The starting design is an antibody Fv that sits against its target, a NIPSNAP domain-containing protein from Gammaproteobacteria, through the loops of its heavy chain.

Target sequence: MKQLRIYTLKDKNTAETYFHHHWPKHLISLPKFGIFINNVYLGTDDQASQVIAIVTLPDGCDPHALNQEYMRSEEFKADMEGFDISGIIRVEEISLETTLF

Starting design: VH: EVQLVESGGGLVQPGGSLRLSCAASGFEFIFAHIHWVRQSPGKGLEWVARIEPFEEKTRYADSVKGRFTISADTSKNTAYLQMNSLRAEDTAIYYCSRYVVGPDGDESYWGQGTLVTVSS VL: DIQMTQSPILLSASVGDRVTITCRASQDIDDELAWYQQRTNGSPRLLIYSASNLASGVPSRFSGSRSGTDFTLTISSLQPEDEADYYCQQEYSDVLTFGAGTKVEIK

Predicted starting complex, target first:
Amino acid sequence: MKQLRIYTLKDKNTAETYFHHHWPKHLISLPKFGIFINNVYLGTDDQASQVIAIVTLPDGCDPHALNQEYMRSEEFKADMEGFDISGIIRVEEISLETTLF
Amino acid sequence: EVQLVESGGGLVQPGGSLRLSCAASGFEFIFAHIHWVRQSPGKGLEWVARIEPFEEKTRYADSVKGRFTISADTSKNTAYLQMNSLRAEDTAIYYCSRYVVGPDGDESYWGQGTLVTVSS
Amino acid sequence: DIQMTQSPILLSASVGDRVTITCRASQDIDDELAWYQQRTNGSPRLLIYSASNLASGVPSRFSGSRSGTDFTLTISSLQPEDEADYYCQQEYSDVLTFGAGTKVEIK
């Protein structure tokens, strides 16, 4: 199933750092948890403090539980080395049914 | 919505021990900084301890170092304050709180508090 | 530890009055000072962060300012709901400290 993830960071510079420096590392670590990355976006204007991802999760998983397992993992901890983790202030998970096209 | 709910307060004799809990919901607990702050009856606020669950970092006020231990269980979204060698001056309402720096300004969230009474 | 000396301890004023509360840090803390309000039987509420920025949902009659190590909370026109205890807190050090508090009473 597909999921929209919205990461809200404390400010624009933190969002840019997360997107450019740390999210590329997630491209390696997320698949180890069965999570496929469809796309990752950096927000603009009023959303410049946000990073937005579309991912595909394994069928039959509990999406919230899987994401919590990943964020507690040594893989995620390694990806986030040198990042002020308190700068991630909210993570929204929105389940998606299907695409129009 | 963000919620912080303290529990575990009560009456205890000097030299005794007590463990407080702070159950958290509505935010990413593992990324947060969680504080314990106490308020003595008729007195002001006193910061007690902080934990950063992701990096497992802790800090304590001098008045409680060596006697109190802050900890967190990220699988339960719960912070704890283990209080040992309790003294009469530890009598207070204990709050847990979260402070957030965000793009639309800073926010502070507090629980309702739990009363700890240390008396013979 | 950084000591925060808050004054006055008690302030009695009428609705509509301008109220000023001061807090002095024992050392330079930049702008890393917050002001909290606590109504009777309530939990603390953030009013001002970084010395002068108004927190979300706080009425514009509240303001904060800094001069060196002296910090001021001002209520431009006191309202009945402003009857509360007020605390400053420094966030400069890893060991956080509060002022002793100011009780604001309505005459």

Binder residues carry the prefix H: or L: for the heavy or light chain, target residues have no prefix, and numbering is sequential along each chain. In CDR-H1, H:F31 lies against the hydrophobic M71, F76, I85 and I88, with H:I30 on R72 and H:H33 on S86, while H:E28 hydrogen-bonds to Q68 and rests on V91. From CDR-H2, H:F54 covers F76, K77, M80 and I85. In CDR-H3, H:V100 meets I89, H:V101 meets K10, and H:P103 lies against K10 and S49. All structures and effects on binding described here are computed, and none has been tested by experiment. Each variant is made from, and compared with, the best design so far, called the baseline.

The first variant combines H:F54V with H:G102S and is predicted to diminish binding sharply. No reliable complex emerges. Valine probably cannot span the surface that the phenyl ring covers from F76 to I85, although serine may also constrain CDR-H3 where glycine only grazes K10 and I89.

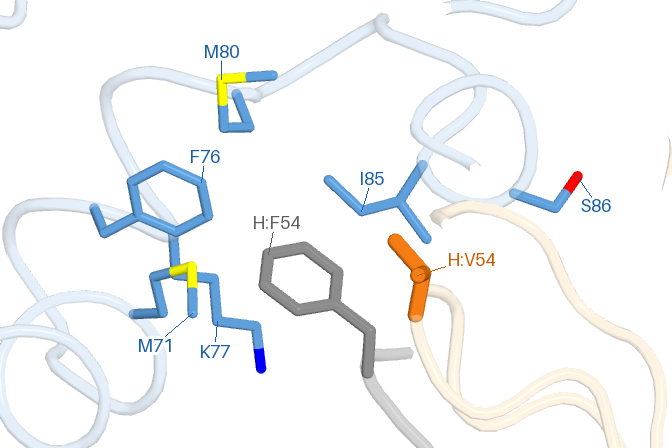
H:F54V, with the variant laid onto the earlier pose, shows the old side chain in gray, the new one in orange and target residues including F76, K77, M80 and I85 in blue. The close-ups each come from a single predicted structure, whose polar contacts are dashed; the discussion ignores those that don't recur across predictions.

With H:F31L and H:D106N, predicted binding is essentially unchanged. Leucine keeps M71, I85 and I88 but loses F76, while H:I30 gains contact with M71, so a large aliphatic side chain appears able to do much of the ring's work. H:106 makes no lasting target contact in either form. The starting design remains the baseline.

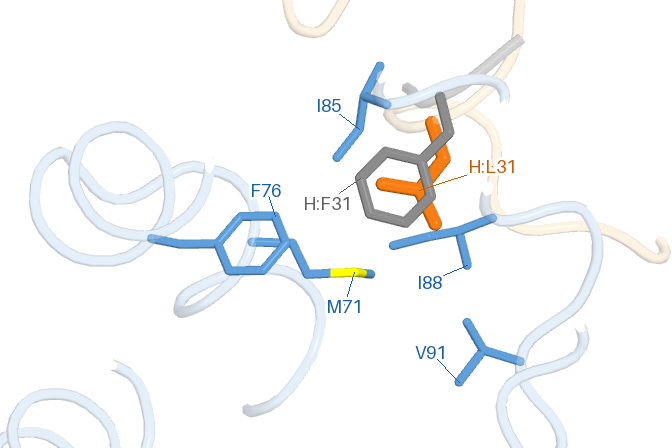
H:F31L is shown with M71, F76, I85, I88 and V91.

When H:V101Y, H:P103L and L:A55V are introduced together, the modelled interface deteriorates severely, and the binder cannot be placed with confidence. Both heavy-chain positions originally lie against K10. Enlarging one and removing the proline's backbone constraint at the other may reshape the loop, though a contribution from L:55, which has no steady target contact, cannot be excluded.

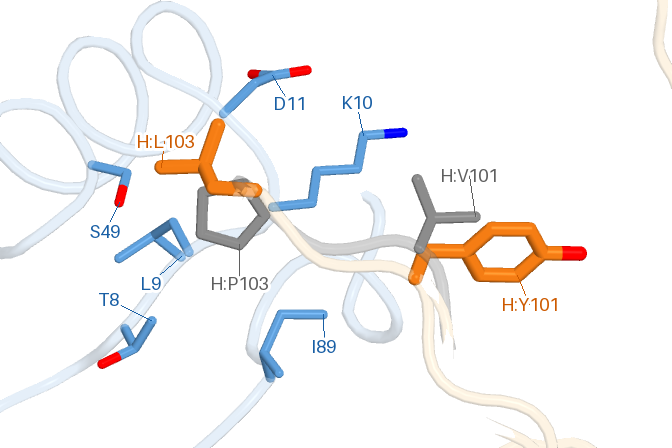
H:P103L and H:V101Y are shown near K10, D11, S49 and I89.

The variant carrying H:F31L, H:R98G and H:P103T is expected to be a much weaker binder. Its binding geometry is uncertain. Because leucine at H:31 was tolerated earlier, suspicion falls on CDR-H3: glycine replaces an arginine that brushes I89, threonine replaces the proline on K10 and S49, and both could loosen the loop.

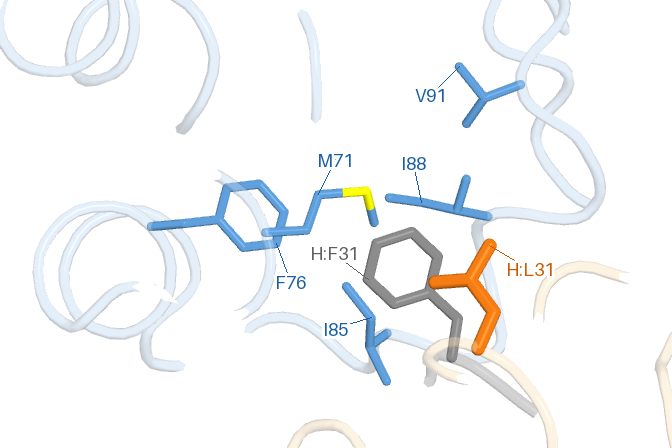
H:F31L is shown among M71, F76, I85 and I88.

Pairing H:E28D with H:F31N is predicted to impair binding greatly. The model yields no dependable arrangement. Asparagine is a small, polar substitute for a ring surrounded by hydrophobic side chains, and aspartate may be too short to reach Q68 and V91 as glutamate does.

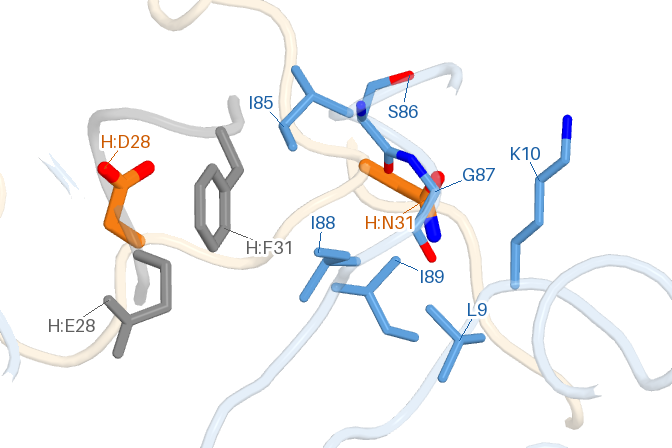
H:F31N and H:E28D, laid onto the earlier pose, are shown near I85, S86, I88 and I89.

H:I30F and H:E107F together are predicted to boost binding. At H:30 the ring takes over the contact with R72, plausibly offering a flatter surface to the arginine's guanidinium group. H:107 has no steady target contact before or after, so its share is unclear. Although H:E28 loses V91 and H:E55 approaches the like-charged D84, this variant becomes the baseline.

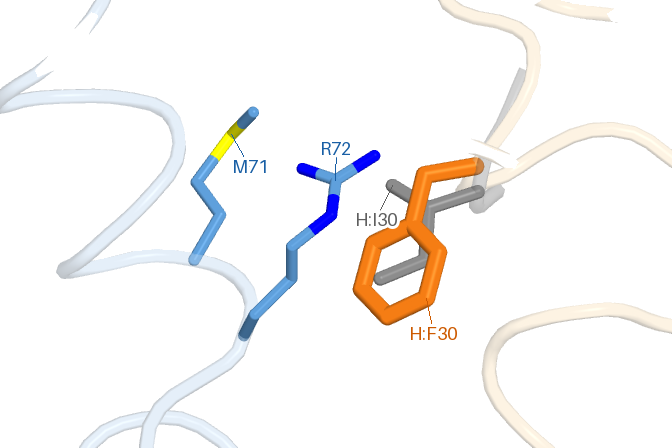
H:I30F is shown beside M71 and R72.

For H:P53V with L:L96Y, predicted binding is greatly reduced. No credible complex forms, which the contacts do not explain, since neither original residue steadily engages the target. An indirect effect is possible, as the proline may set the backbone that presents its neighbor H:F54.

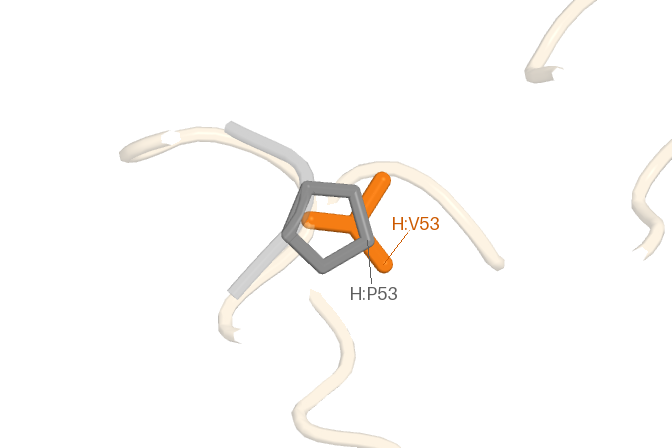
H:P53V is shown with no target residue close enough to be drawn.

The modelled interface deteriorates with H:F31M and H:V101Q. Methionine retains I85 and I88 but gives up M71 and F76, and glutamine only skims K10, against which valine was packed. H:E28 regains V91, H:R98 hydrogen-bonds to the I89 backbone and H:F107 reaches I89, but these gains apparently do not compensate.

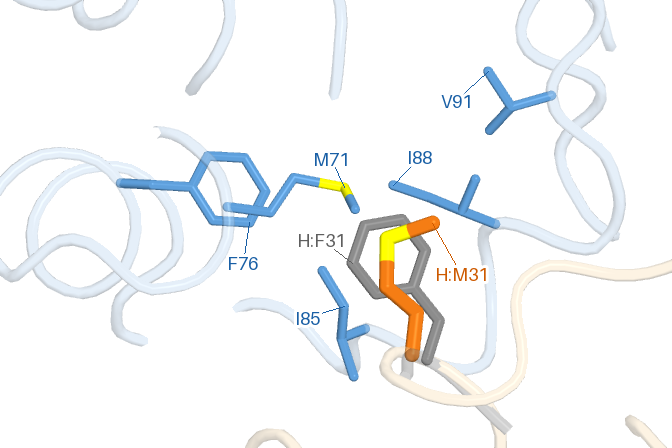
H:F31M is shown with M71, F76, I85, I88 and V91.

Combining the reversion H:F30I with L:L96Y is predicted to diminish binding. Isoleucine still meets R72, H:E28 recovers its hold on Q68 and V91, and H:E55 moves away from D84. A decline despite these changes is consistent with a preference for a ring at H:30, although the light-chain tyrosine, which makes no steady target contact, could act indirectly.

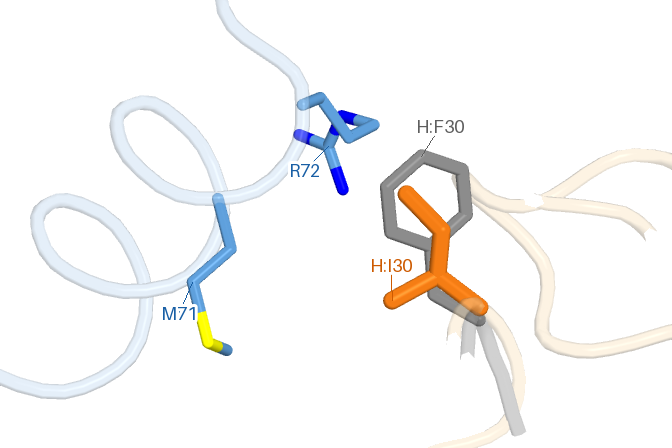
H:F30I is shown next to M71 and R72.

A variant with H:E28L and H:E55R is expected to be a weaker binder. Leucine rests on R90, whereas the baseline glutamate lightly touches Q68 and M71. Arginine removes the like-charge pairing with D84 and hydrogen-bonds to the backbone of M80 and F83. These changes look favorable individually, and the contacts leave the loss unexplained.

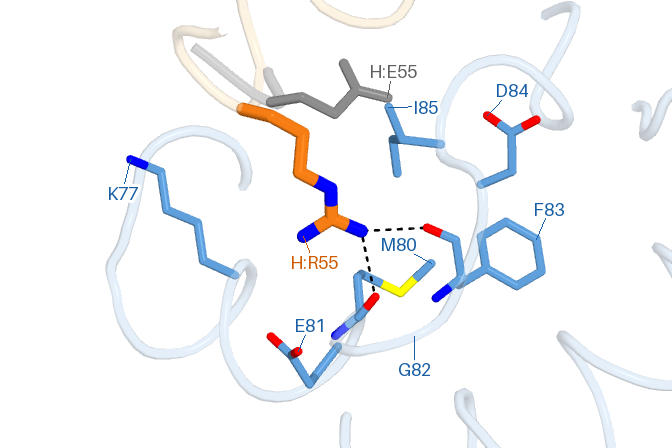
H:E55R is shown with nearby residues including M80, F83 and D84.

H:E28H, H:G102D and H:P103D are jointly predicted to impair binding. Histidine lies on V91 and forms a main-chain hydrogen bond with I89, and H:D102 presses against K10 and D11 where glycine made little contact. H:D103 trades the proline's packing on K10 and S49 for hydrogen bonds to D11 and N13, but brings its negative charge close to D11. That repulsion, or the loss of proline's rigidity, may outweigh the new bonds.

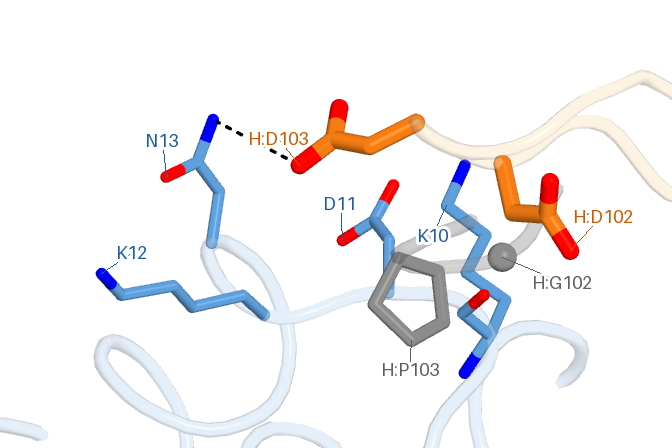
H:P103D and H:G102D, with the old binder laid onto the new pose, are shown by K10, D11, K12 and N13.

With H:F54W and H:G102A, predicted binding is drastically reduced. The binder finds no well-defined position. Tryptophan preserves aromatic character but may be too bulky for the site formed by F76, K77, M80 and I85. As in the first variant, the glycine near K10 and I89 is replaced at the same time, so the two effects are confounded.

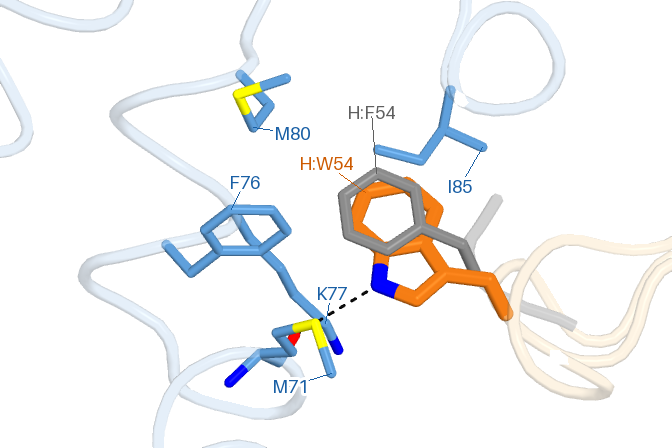
H:F54W is shown against F76, K77, M80 and I85.

On introducing H:R98W, H:V101W and H:S108N, the modelled interface improves. H:W98 packs against I89, which arginine only brushed, and H:F107 joins it there, giving this hydrophobic strand residue nonpolar cover. At H:101, valine's packing on K10 gives way to a backbone hydrogen bond with that residue, while H:108 stays out of steady contact. The individual contributions cannot be separated, and all three mutations pass into the new baseline.

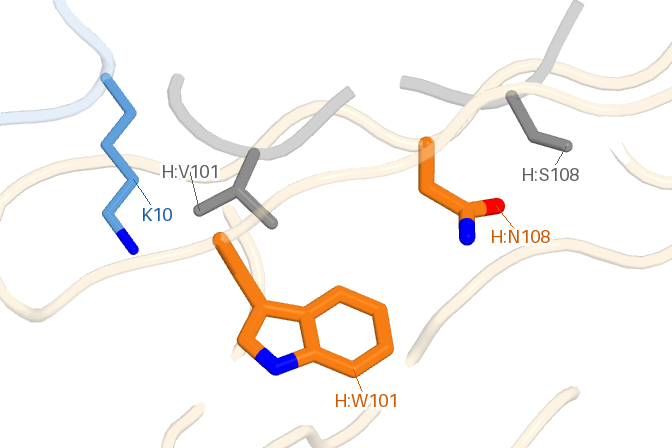
H:V101W and H:S108N are shown with K10.

Adding H:F30Y and H:G102S is predicted to improve binding. Tyrosine keeps a ring on R72, and serine, like the glycine it replaces, only grazes K10, so the contacts offer no clear reason for the gain. Both mutations are carried forward. That serine is accommodated here also suggests that H:F54V was the main liability in the first variant, though the surrounding loop has since changed.

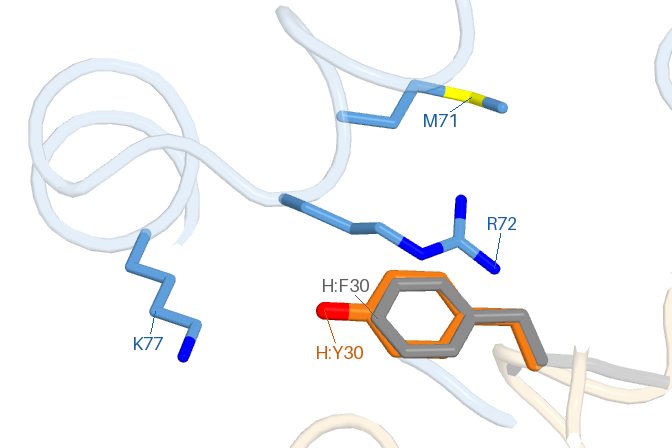
H:F30Y is shown with M71, R72 and K77.

H:E28D with H:E55V gives a variant expected to be a far weaker binder. Its placement on the target is unresolved. In the baseline, H:E28 forms a main-chain hydrogen bond with I89 and lies on V91, while H:E55 rests against I85. Both replacements are shorter and may disturb this fit, and aspartate at H:28 has now twice accompanied a large predicted loss.

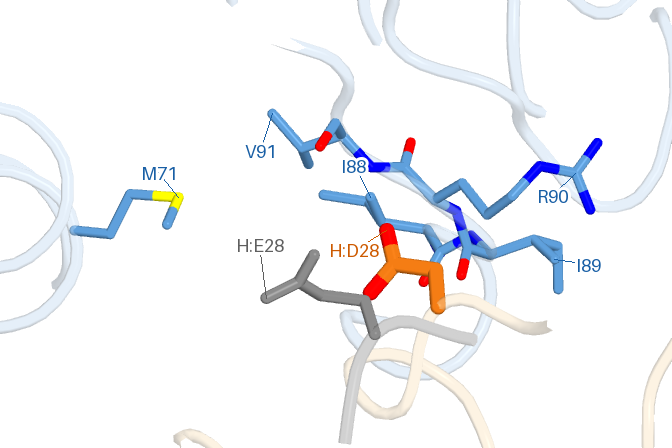
H:E28D, laid onto the earlier pose, is shown near I88, I89, R90 and V91.

Under H:F31S, H:F54D and H:S102H, the modelled interface deteriorates profoundly. No trustworthy complex remains. Both phenyl rings that share F76 and I85 give way to small polar or charged groups, probably leaving the hydrophobic patch without a partner. Any effect of histidine near K10 is masked.

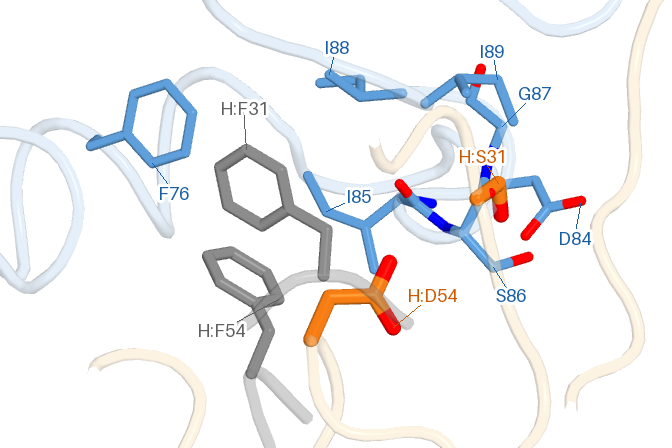
H:F31S and H:F54D, laid onto the earlier pose, are shown near F76, D84, I85 and I88.

The pair H:F31V and H:W101E is predicted to diminish binding heavily. Valine holds only I88, surrendering M71, F76 and I85, which suggests that it is too small for this site. Glutamate loses the backbone hydrogen bond to K10 and makes only glancing contact with K10 and I89, with no salt bridge despite the lysine's opposite charge.

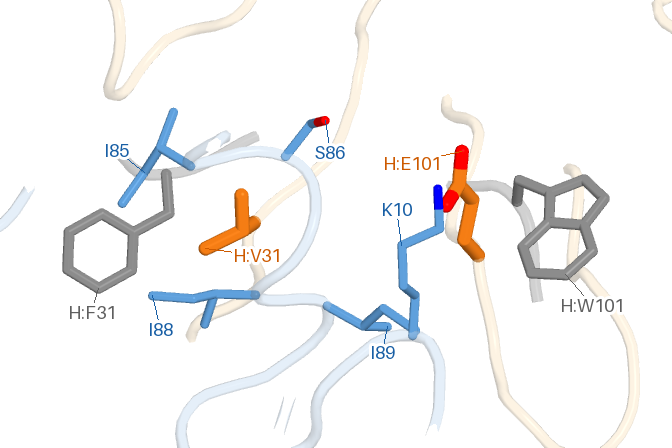
H:F31V and H:W101E, with the old binder laid onto the new pose, are shown near K10, I85, I88 and I89.

For H:F31M with H:W101Y, predicted binding is severely reduced. The model cannot settle on a binding mode. Methionine earlier covered less of the hydrophobic patch than phenylalanine, and tyrosine may not support the loop shape that lets H:W101 bond to K10. Each has appeared in another unfavorable variant, so either could be responsible.

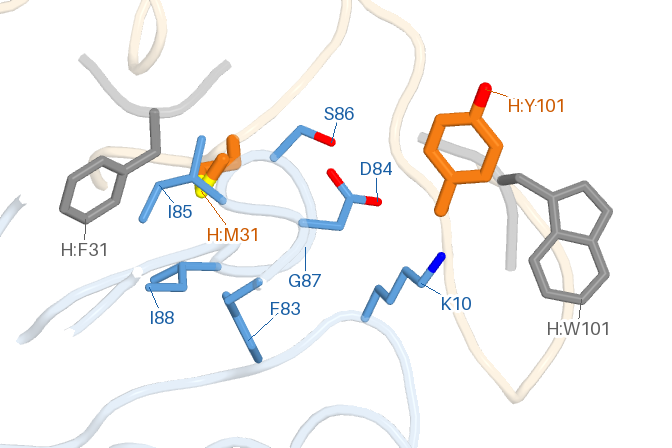
H:F31M and H:W101Y, laid onto the earlier pose, are shown near K10, I85 and I88.

The best design overall is the baseline established by H:F30Y and H:G102S. Relative to the start it carries H:I30Y, H:R98W, H:V101W, H:G102S, H:E107F and H:S108N, and it is expected to be a much stronger binder, with a confidently modelled interface.

Final design: VH: EVQLVESGGGLVQPGGSLRLSCAASGFEFYFAHIHWVRQSPGKGLEWVARIEPFEEKTRYADSVKGRFTISADTSKNTAYLQMNSLRAEDTAIYYCSWYVWSPDGDFNYWGQGTLVTVSS VL: DIQMTQSPILLSASVGDRVTITCRASQDIDDELAWYQQRTNGSPRLLIYSASNLASGVPSRFSGSRSGTDFTLTISSLQPEDEADYYCQQEYSDVLTFGAGTKVEIK

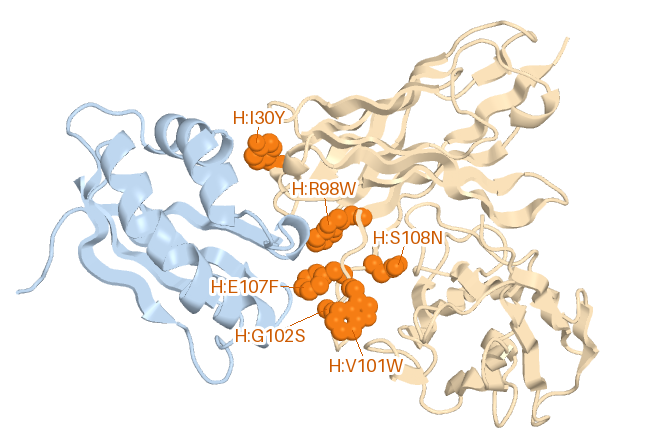
The whole final complex is shown with the target in pale blue, the binder in pale orange and the side chains that differ from the start as orange spheres.

For this target, the predictions favor a hydrophobic center built on two phenylalanines: H:F31 against M71, F76, I85 and I88, and H:F54 against F76, K77 and I85. Leucine appears tolerable at H:31, whereas methionine, valine and polar residues there, and every replacement tried at H:54, occur only in variants with reduced predicted binding. Beside this center, the models favor an aromatic ring at H:30 on R72 and nonpolar cover for I89 from H:W98, H:V100 and H:F107. The loop bearing K10 and D11 is best met by H:W101 with its backbone hydrogen bond, a small residue at H:102 and proline at H:103. At the rim, H:E28 pairs with the I89 backbone, H:H33 rests on S86, H:E56 forms a salt bridge with K77, and the framework residue H:T74 hydrogen-bonds to R72.

The predictions argue against shrinking or adding polarity to the central side chains, replacing H:E28 or H:E55, removing the prolines at H:53 and H:103, and placing an acid beside D11. Because every variant carries more than one mutation, these preferences are inferences from combinations. Across them, preserving the hydrophobic fit appears to matter more to predicted binding than adding hydrogen bonds at its edge.